Designing a minibinder against the antirestriction protein ArdA

Our target is the antirestriction protein ArdA: MHIAAMASPYLKSGMISVFITNLGKYNEGELVGEWLELPATSKEIEHCLMRIGIDGIQYEEYFLTDYESSIDGLSSYISEYSLLDELNELATQLAMLSPDEIDLYQAAIEIGSSASSIHDLIHLADNLDSFQQLAGVNNEYDLGYYWIEESGCYDLAQLGHLSHYFDYERYGHDVCIEQGGVFYGGGYVYHTCG

We start from this minibinder: MSARERRAEEFLEAIDAFEEYREEVGDDDDEDEAELFEEFLEEYEDELDPELLENLRSMFRRQEPAAGGLTVAQMRALIEALLAR

The predicted pose of the binder on its target:
Amino acid sequence: MHIAAMASPYLKSGMISVFITNLGKYNEGELVGEWLELPATSKEIEHCLMRIGIDGIQYEEYFLTDYESSIDGLSSYISEYSLLDELNELATQLAMLSPDEIDLYQAAIEIGSSASSIHDLIHLADNLDSFQQLAGVNNEYDLGYYWIEESGCYDLAQLGHLSHYFDYERYGHDVCIEQGGVFYGGGYVYHTCG
Amino acid sequence: MSARERRAEEFLEAIDAFEEYREEVGDDDDEDEAELFEEFLEEYEDELDPELLENLRSMFRRQEPAAGGLTVAQMRALIEALLAR
């Protein structure tokens, strides 16, 4: 009971779900297809294709007519002609990530500067260490305060009481624009190389 | 070695350890693999990386009526396919 309830975010049914449609049947005016949850083994994929009538003889082609993902921002990269093997690779990779890594991945997608395809999303999942997260920094005031008071970039001893007059929110706004970061998942995330 | 490759190898090591555990406890029948795998994870949680434990639980779903679960054999097949790419 306790483990199942605590693992509900980890038990999400399919990181990516696709509705696979028999193209030949579709061209004949029939909608023949079914939902497949990814990741799926080669055998599961083969069985799915057989059930929707893909026999490699009369009906050889399929395409995607619907798709969903539990990962914020991911489904906008999926299209009718997305490669099932590529989506399955991504789903397998995401299934190996911890909940904290999934949160970081979603923040990285929201930043958006380096991804334009499913292939790029696969690469992103393999390179999460290029992003930094400042836990507890949830708005521009927090971000300005962090950089002025906590980062060590400024000599606070020389400023004395003048630090009380800093406009932390305005400074944080400027930092956020310069870094291109996002406030997500209880912190601030930005790309360290950009 | 990429983060993907390192993580995949850690999962495969854990799967190998589970299969040894299953042989030691005498898998006499088709008992609930999910329960046995959870017992394994709980018994060895001090020896496994906490992030790996979390990822394994996330990937190994319960066989509930509404949830599709991945068996240990299915997890191995997916991870080995990922490493082959």
């Amino acid at each position: 009971m306790h483990i199942a309830a605590m693992a509900s975010p980890y038990l999400k049914s399919g990181m990516i779900s696709v509705f696979i449609t028999n193209l030949g049947k579709y061209n004949e005016g029939e909608l023949v297809g079914e939902w497949l949850e990814l990741p799926a083994t080669s055998k599961e994929i083969e069985h799915c294709l057989m059930r929707i009538g893909i026999d490699g003889i009369q009906y050889e082609e399929y395409f995607l007519t619907d798709y969903e993902s539990s990962i914020d921002g991911l489904s906008s990269y999926i299209s009718e002609y997305s490669l099932l093997d590529e989506l399955n690779e991504l789903a397998t990779q995401l299934a190996m990530l911890s909940p904290d890594e999934i949160d970081l991945y979603q923040a990285a997608i929201e930043i958006g500067s380096s991804a334009s395809s499913i292939h790029d999303l696969i690469h992103l999942a393999d390179n999460l260490d290029s992003f930094q997260q400042l836990a507890g920094v949830n708005n521009e005031y927090d971000l300005g305060y962090y950089w002025i008071e906590e980062s060590g970039c400024y000599d606070l001893a020389q400023l004395g009481h003048l630090s009380h007059y800093f406009d932390y929110e305005r400074y944080g706004h400027d930092v956020c624009i310069e870094q291109g970061g996002v406030f997500y998942g209880g912190g601030y995330v930005y790309h360290t190389c950009g | 070695m990429s983060a993907r490759e390192r993580r995949a190898e850690e999962f495969l090591e854990a799967i190998d350890a589970f299969e040894e555990y299953r042989e030691e406890v005498g898998d006499d029948d088709d008992e609930d693999e999910a329960e046995l795998f959870e017992e394994f994870l709980e018994e060895y949680e001090d020896e496994l990386d906490p992030e790996l434990l979390e990822n394994l639980r996330s990937m190994f779903r319960r066989q509930e009526p509404a949830a599709g679960g991945l068996t240990v054999a299915q997890m191995r097949a997916l991870i080995e396919a990922l490493l082959a790419r």

Nothing here has been measured in an assay; every structure and every effect on binding is a model's prediction.

1. We begin with E to F at position 38, and predicted affinity stays about level with the starting design. This position in the binder's second helix makes no lasting contact with the target as either glutamate or phenylalanine. The pose shifts without any apparent benefit, so the starting design remains the current lead.

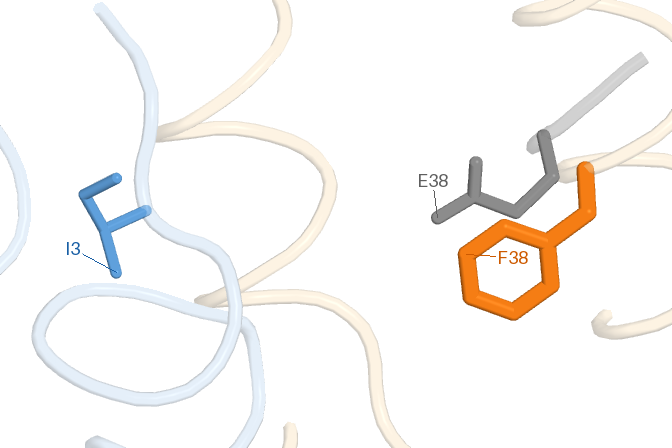
E to F at binder position 38, with the old side chain in gray, the new one in orange and target I3 in blue. Throughout, dashed lines are the polar contacts of just the one model drawn; a bond that most other predictions lack is treated as absent in the text.

2. For the mutant carrying L to Q at position 78 and R to G at position 85, the modelled association is strongly disfavored relative to the current lead. Binder L78, in helix 4, rests against target P39, A40 and T41, while the terminal R85 forms a salt bridge with target E89. The mutant cannot be placed reliably. Losing a hydrophobic contact, a charge pair or both could be responsible.

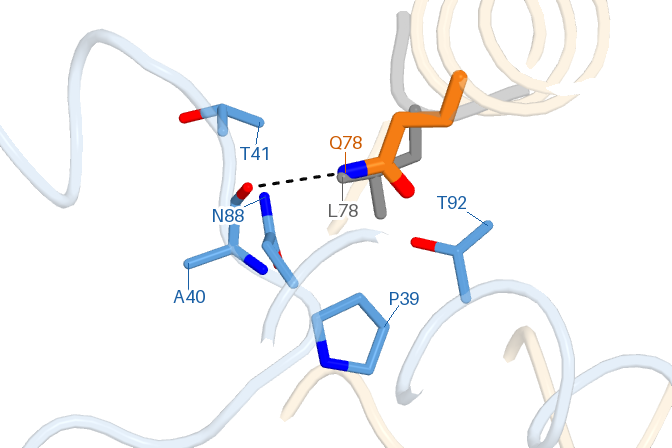
L to Q at binder position 78, with target P39, A40, T41, N88 and T92.

3. With R to G at position 7, one would expect far weaker binding than with the current lead. From helix 1, binder R7 lies along target M96 and L97 and pairs its charge with target E101. Glycine has no side chain for either job and also tends to loosen helices, which may explain why no dependable pose emerges.

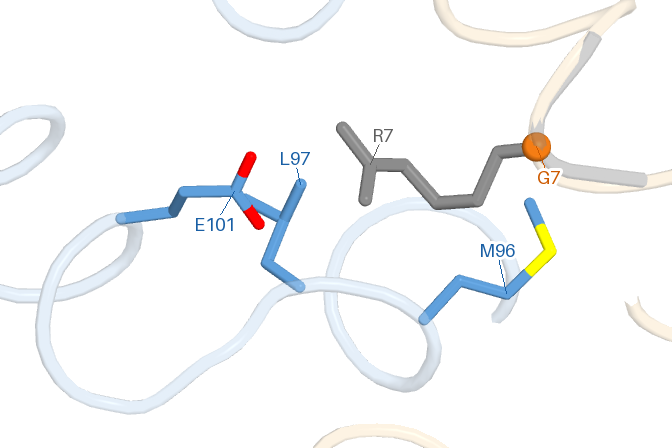
R to G at binder position 7, laid onto the earlier pose, with target M96, L97 and E101.

4. Our next entry is V to L at position 25: essentially no predicted change from the current lead. Neither side chain at this helix 1 position keeps in touch with the target. Although the pose moves, the extra carbon seems to have nothing to engage, and we keep valine.

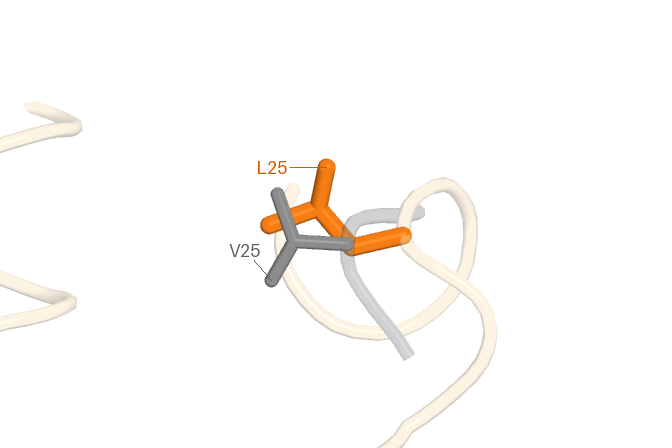
V to L at binder position 25, with no target residue near enough to draw.

5. We try N to W at position 55 with R to T at position 57; binding drops far below the current lead, per the model. Both are in helix 3. Binder N55 hydrogen-bonds to the backbone of target M96 and S98, whereas R57 has no regular partner on the target. The mutant's placement is uncertain. Tryptophan may be too bulky here, but we cannot separate the substitutions.

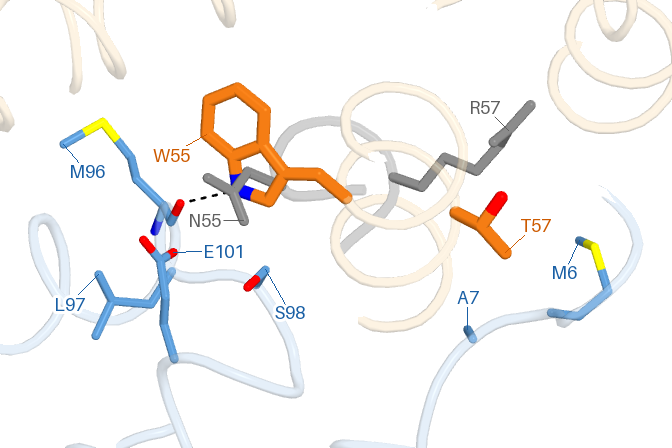
N to W at binder position 55 and R to T at position 57, with target residues including M96, L97, S98 and E101.

6. Relative to the current lead, E to G at position 54 with L to K at position 82 greatly weakens the predicted association. Binder E54, in helix 3, touches target P99, and binder L82, in helix 4, nestles against target E89, T92 and M96. No convincing complex remains. Lysine puts a charge beside that methionine and glycine may destabilize helix 3, so either could contribute.

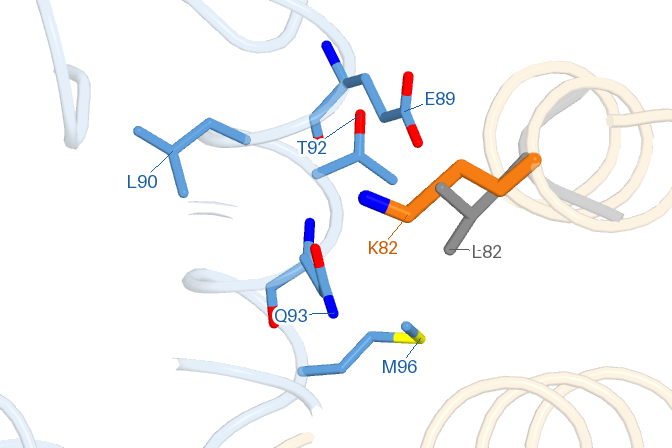
L to K at binder position 82, laid onto the earlier pose, with target residues including E89, T92 and M96.

7. For the mutant with F to S at position 11, computed affinity falls sharply against the current lead. The ring of binder F11, in helix 1, presses on target M96. With serine, the model finds no trustworthy arrangement. A small polar group probably cannot cover the methionine, suggesting that this position needs hydrophobic bulk.

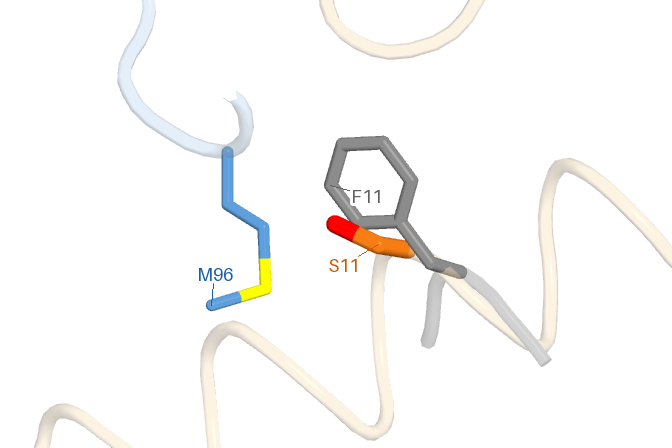
F to S at binder position 11, with target M96.

8. For the binder carrying N to I at position 55, the modelled association is about on par with the current lead. The hydrogen bonds to the target backbone disappear, and isoleucine instead lies against target M96, L97 and S98. Nonpolar contact apparently compensates, so losing those bonds is unlikely to explain mutant 5 by itself. Asparagine stays.

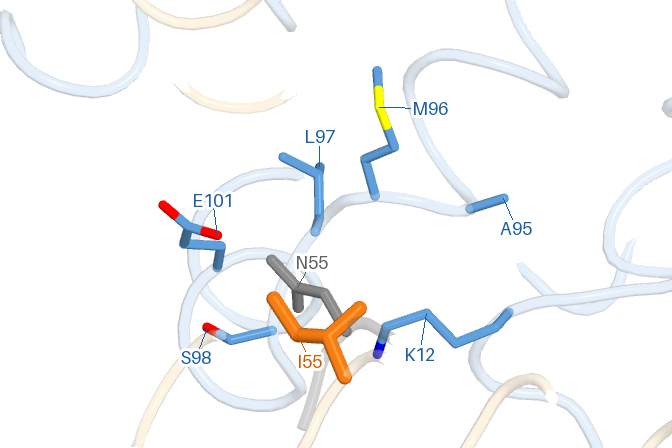
N to I at binder position 55, with target residues including M96, L97 and S98.

9. With R to M at position 4 and A to H at position 67, one would expect tighter binding than with the current lead. Binder R4, in helix 1, forms a salt bridge with target E89. Methionine gives that up, keeps the contacts with target Q93 and D126, including a backbone hydrogen bond to the latter, and adds target M96 and A125. The pose shifts, and binder S2 and the backbone of A3 gain hydrogen bonds to target D126. Loop position 67 has no persistent contact before or after. A better hydrophobic fit at position 4 is plausible, although neither substitution is tested alone. Both go forward in the new lead.

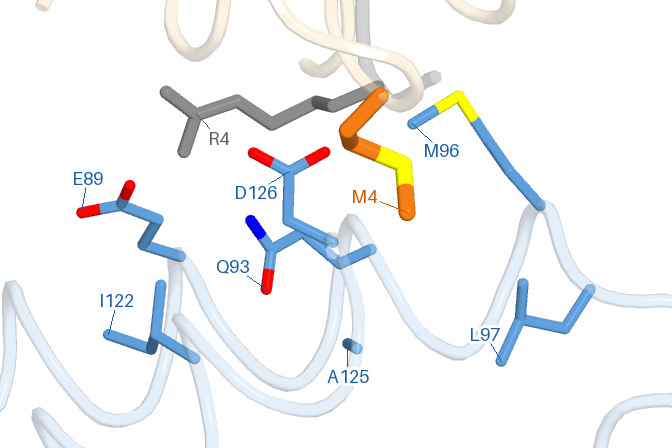
R to M at binder position 4, with target residues including E89, Q93, M96, A125 and D126.

10. The next entry is H to Y at position 67: no appreciable predicted change from the current lead. Where histidine has no steady partner, tyrosine reaches from the binder's loop to target A4 and A5. Binder M59 also picks up target M96. Extra contacts need not bring extra affinity, and we keep histidine.

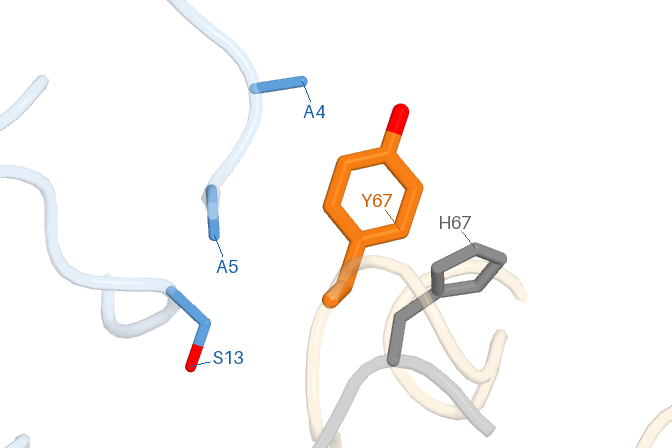
H to Y at binder position 67, with the old binder laid onto the new pose beside target A4, A5 and S13.

11. We try A to E at position 3 with E to L at position 64; binding drops below the current lead, per the model. In helix 1, the backbone hydrogen bond from binder A3 to target D126 gives way to a glancing contact. Loop position 64 stays unengaged, while binder M59 gains target M96. Repulsion between glutamate and that aspartate could explain the loss, though the pairing leaves this unproven.

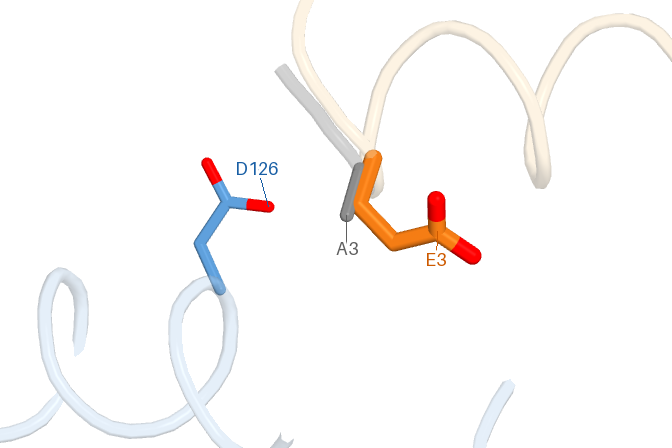
A to E at binder position 3, with target D126.

12. Relative to the current lead, R to E at position 62 with L to E at position 78 severely weakens the computed association. Binder R62, in helix 3, hydrogen-bonds to the backbone of target L97, and binder L78 covers target P39, A40 and T41. The mutant has no well-defined pose. Glutamate seems ill suited to both roles, being a poor hydrogen-bond donor and costly to bury.

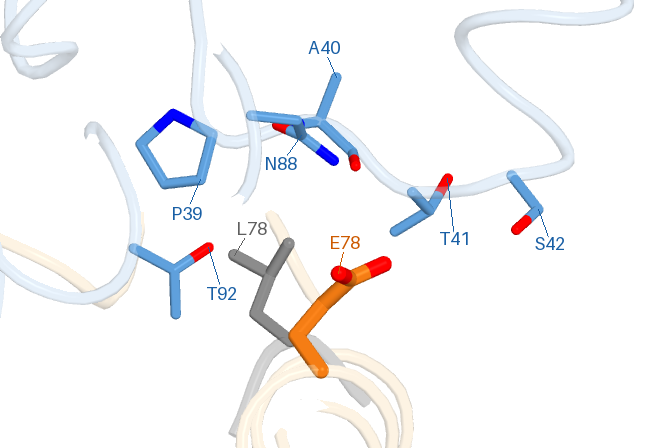
L to E at binder position 78, with target residues including P39, A40 and T41.

13. For the mutant with R to A at position 85, predicted affinity stays roughly level with the current lead. The binder's terminal arginine hydrogen-bonds to the backbone of target D85 and forms a salt bridge with target E89; alanine holds neither. We retain arginine, but it looks dispensable. That points toward position 78 in mutant 2, although that mutant has glycine here and comes from an earlier lead.

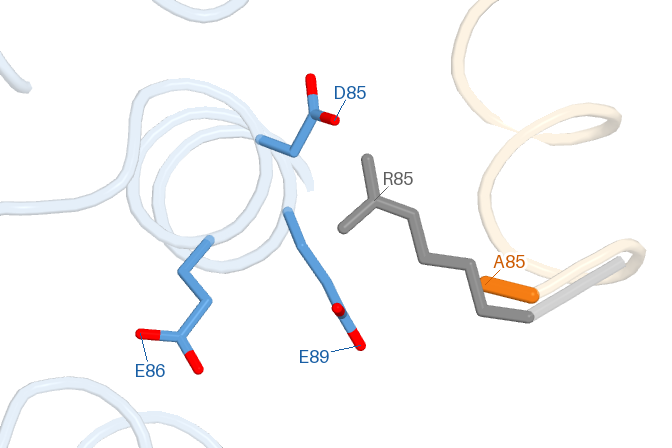
R to A at binder position 85, with target D85, E86 and E89.

14. For the binder carrying S to A at position 58, the modelled association is comparable to that of the current lead. This helix 3 serine only grazes target P99, and alanine makes no sustained contact. The hydroxyl seems to contribute little, and the lead is unchanged.

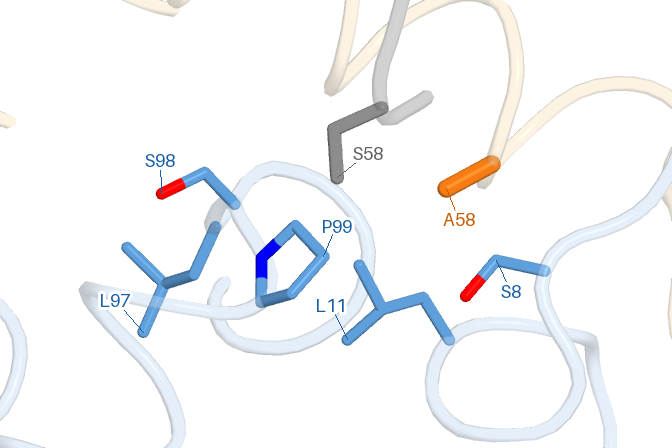
S to A at binder position 58, with target residues including L97, S98 and P99.

15. With F to M at position 11, one would expect tighter binding than with the current lead. Methionine sits against target M96, as phenylalanine does, while binder E54 gains contact with target S98 and binder M59 with target M96. Unlike serine, methionine preserves hydrophobic bulk, and its flexibility may let the neighboring helix settle closer than a rigid ring allows. This mutant becomes the current lead.

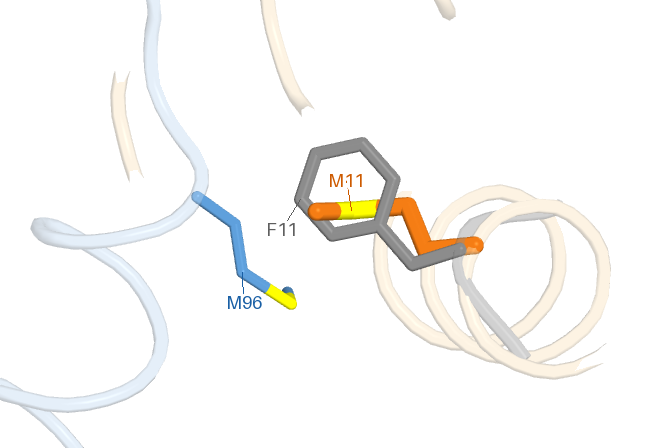
F to M at binder position 11, with target M96.

16. Our next entry pairs M to H at position 4 with G to I at position 68: a large predicted regression from the current lead. Binder M4 fits against target Q93, M96 and A125, while G68 sits in a loop without stable target contact. The model cannot settle on a bound arrangement. Polar, rigid histidine may fit poorly where the flexible arginine and methionine are accepted, or isoleucine may strain the loop.

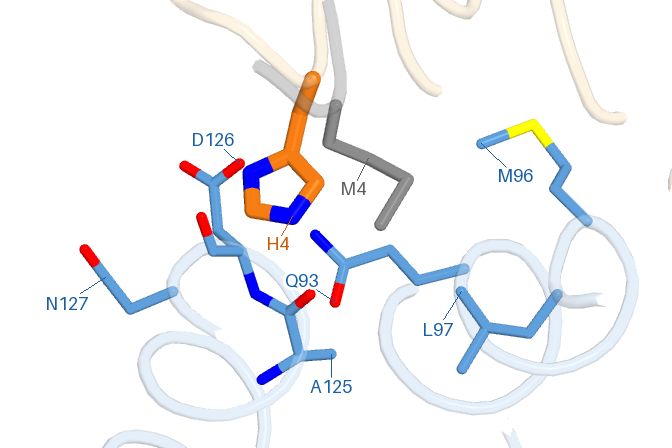
M to H at binder position 4, laid onto the earlier pose, with target residues including Q93, M96, A125 and D126.

17. We try R to G at position 61; binding holds about steady against the current lead, per the model. Neither residue at this helix 3 position consistently meets the target, which probably explains why the same substitution costs so much more at position 7. We keep arginine.

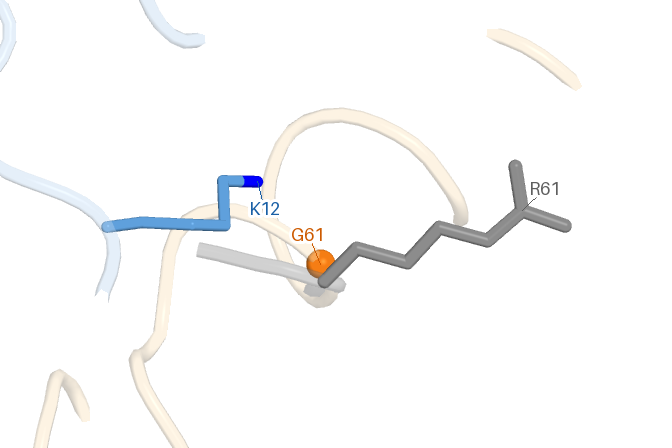
R to G at binder position 61, with target K12.

The best design overall is mutant 15, which carries R to M at position 4, F to M at position 11 and A to H at position 67. It is predicted to bind far better than the starting design, through a confidently modelled interface.

Here is its sequence: MSAMERRAEEMLEAIDAFEEYREEVGDDDDEDEAELFEEFLEEYEDELDPELLENLRSMFRRQEPAHGGLTVAQMRALIEALLAR

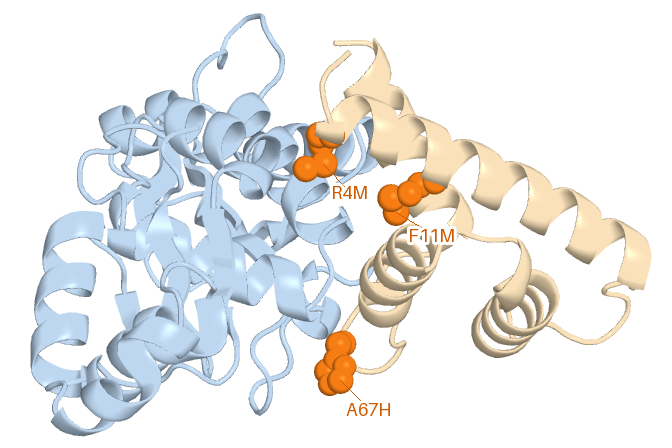
The whole final complex, with the target in pale blue, the binder in pale orange and side chains that differ from the start as orange spheres.

So what does ArdA want from a binder? The predictions favor a hydrophobic surround for target M96, supplied by binder M4, A8, M11, M59 and L82. At position 11, flexible methionine is preferred to phenylalanine, and both fare much better than serine. Methionine also looks suitable at position 4, though that evidence comes from paired substitutions. Binder L78 covers a second patch at target P39, A40 and T41, and probably needs to stay nonpolar.

Around this center, the predictions favor arginine at binder position 7, reaching target E101, and a start to helix 1 that can hydrogen-bond to target D126. Binder position 55 accepts either asparagine's hydrogen bonds or isoleucine's packing. Binder Q74 hydrogen-bonds to target E44, but its importance is untested.

They argue against stripping down the side chains at binder positions 7 and 11. Less certainly, because the substitutions come in pairs, they disfavor polar or charged residues at 78 and 82, glutamate at 3 or 62, histidine at 4 and tryptophan at 55. The single substitutions at 25, 38, 58, 61, 67 and 85 make little predicted difference, whereas both predicted gains come with a changed side chain against target M96.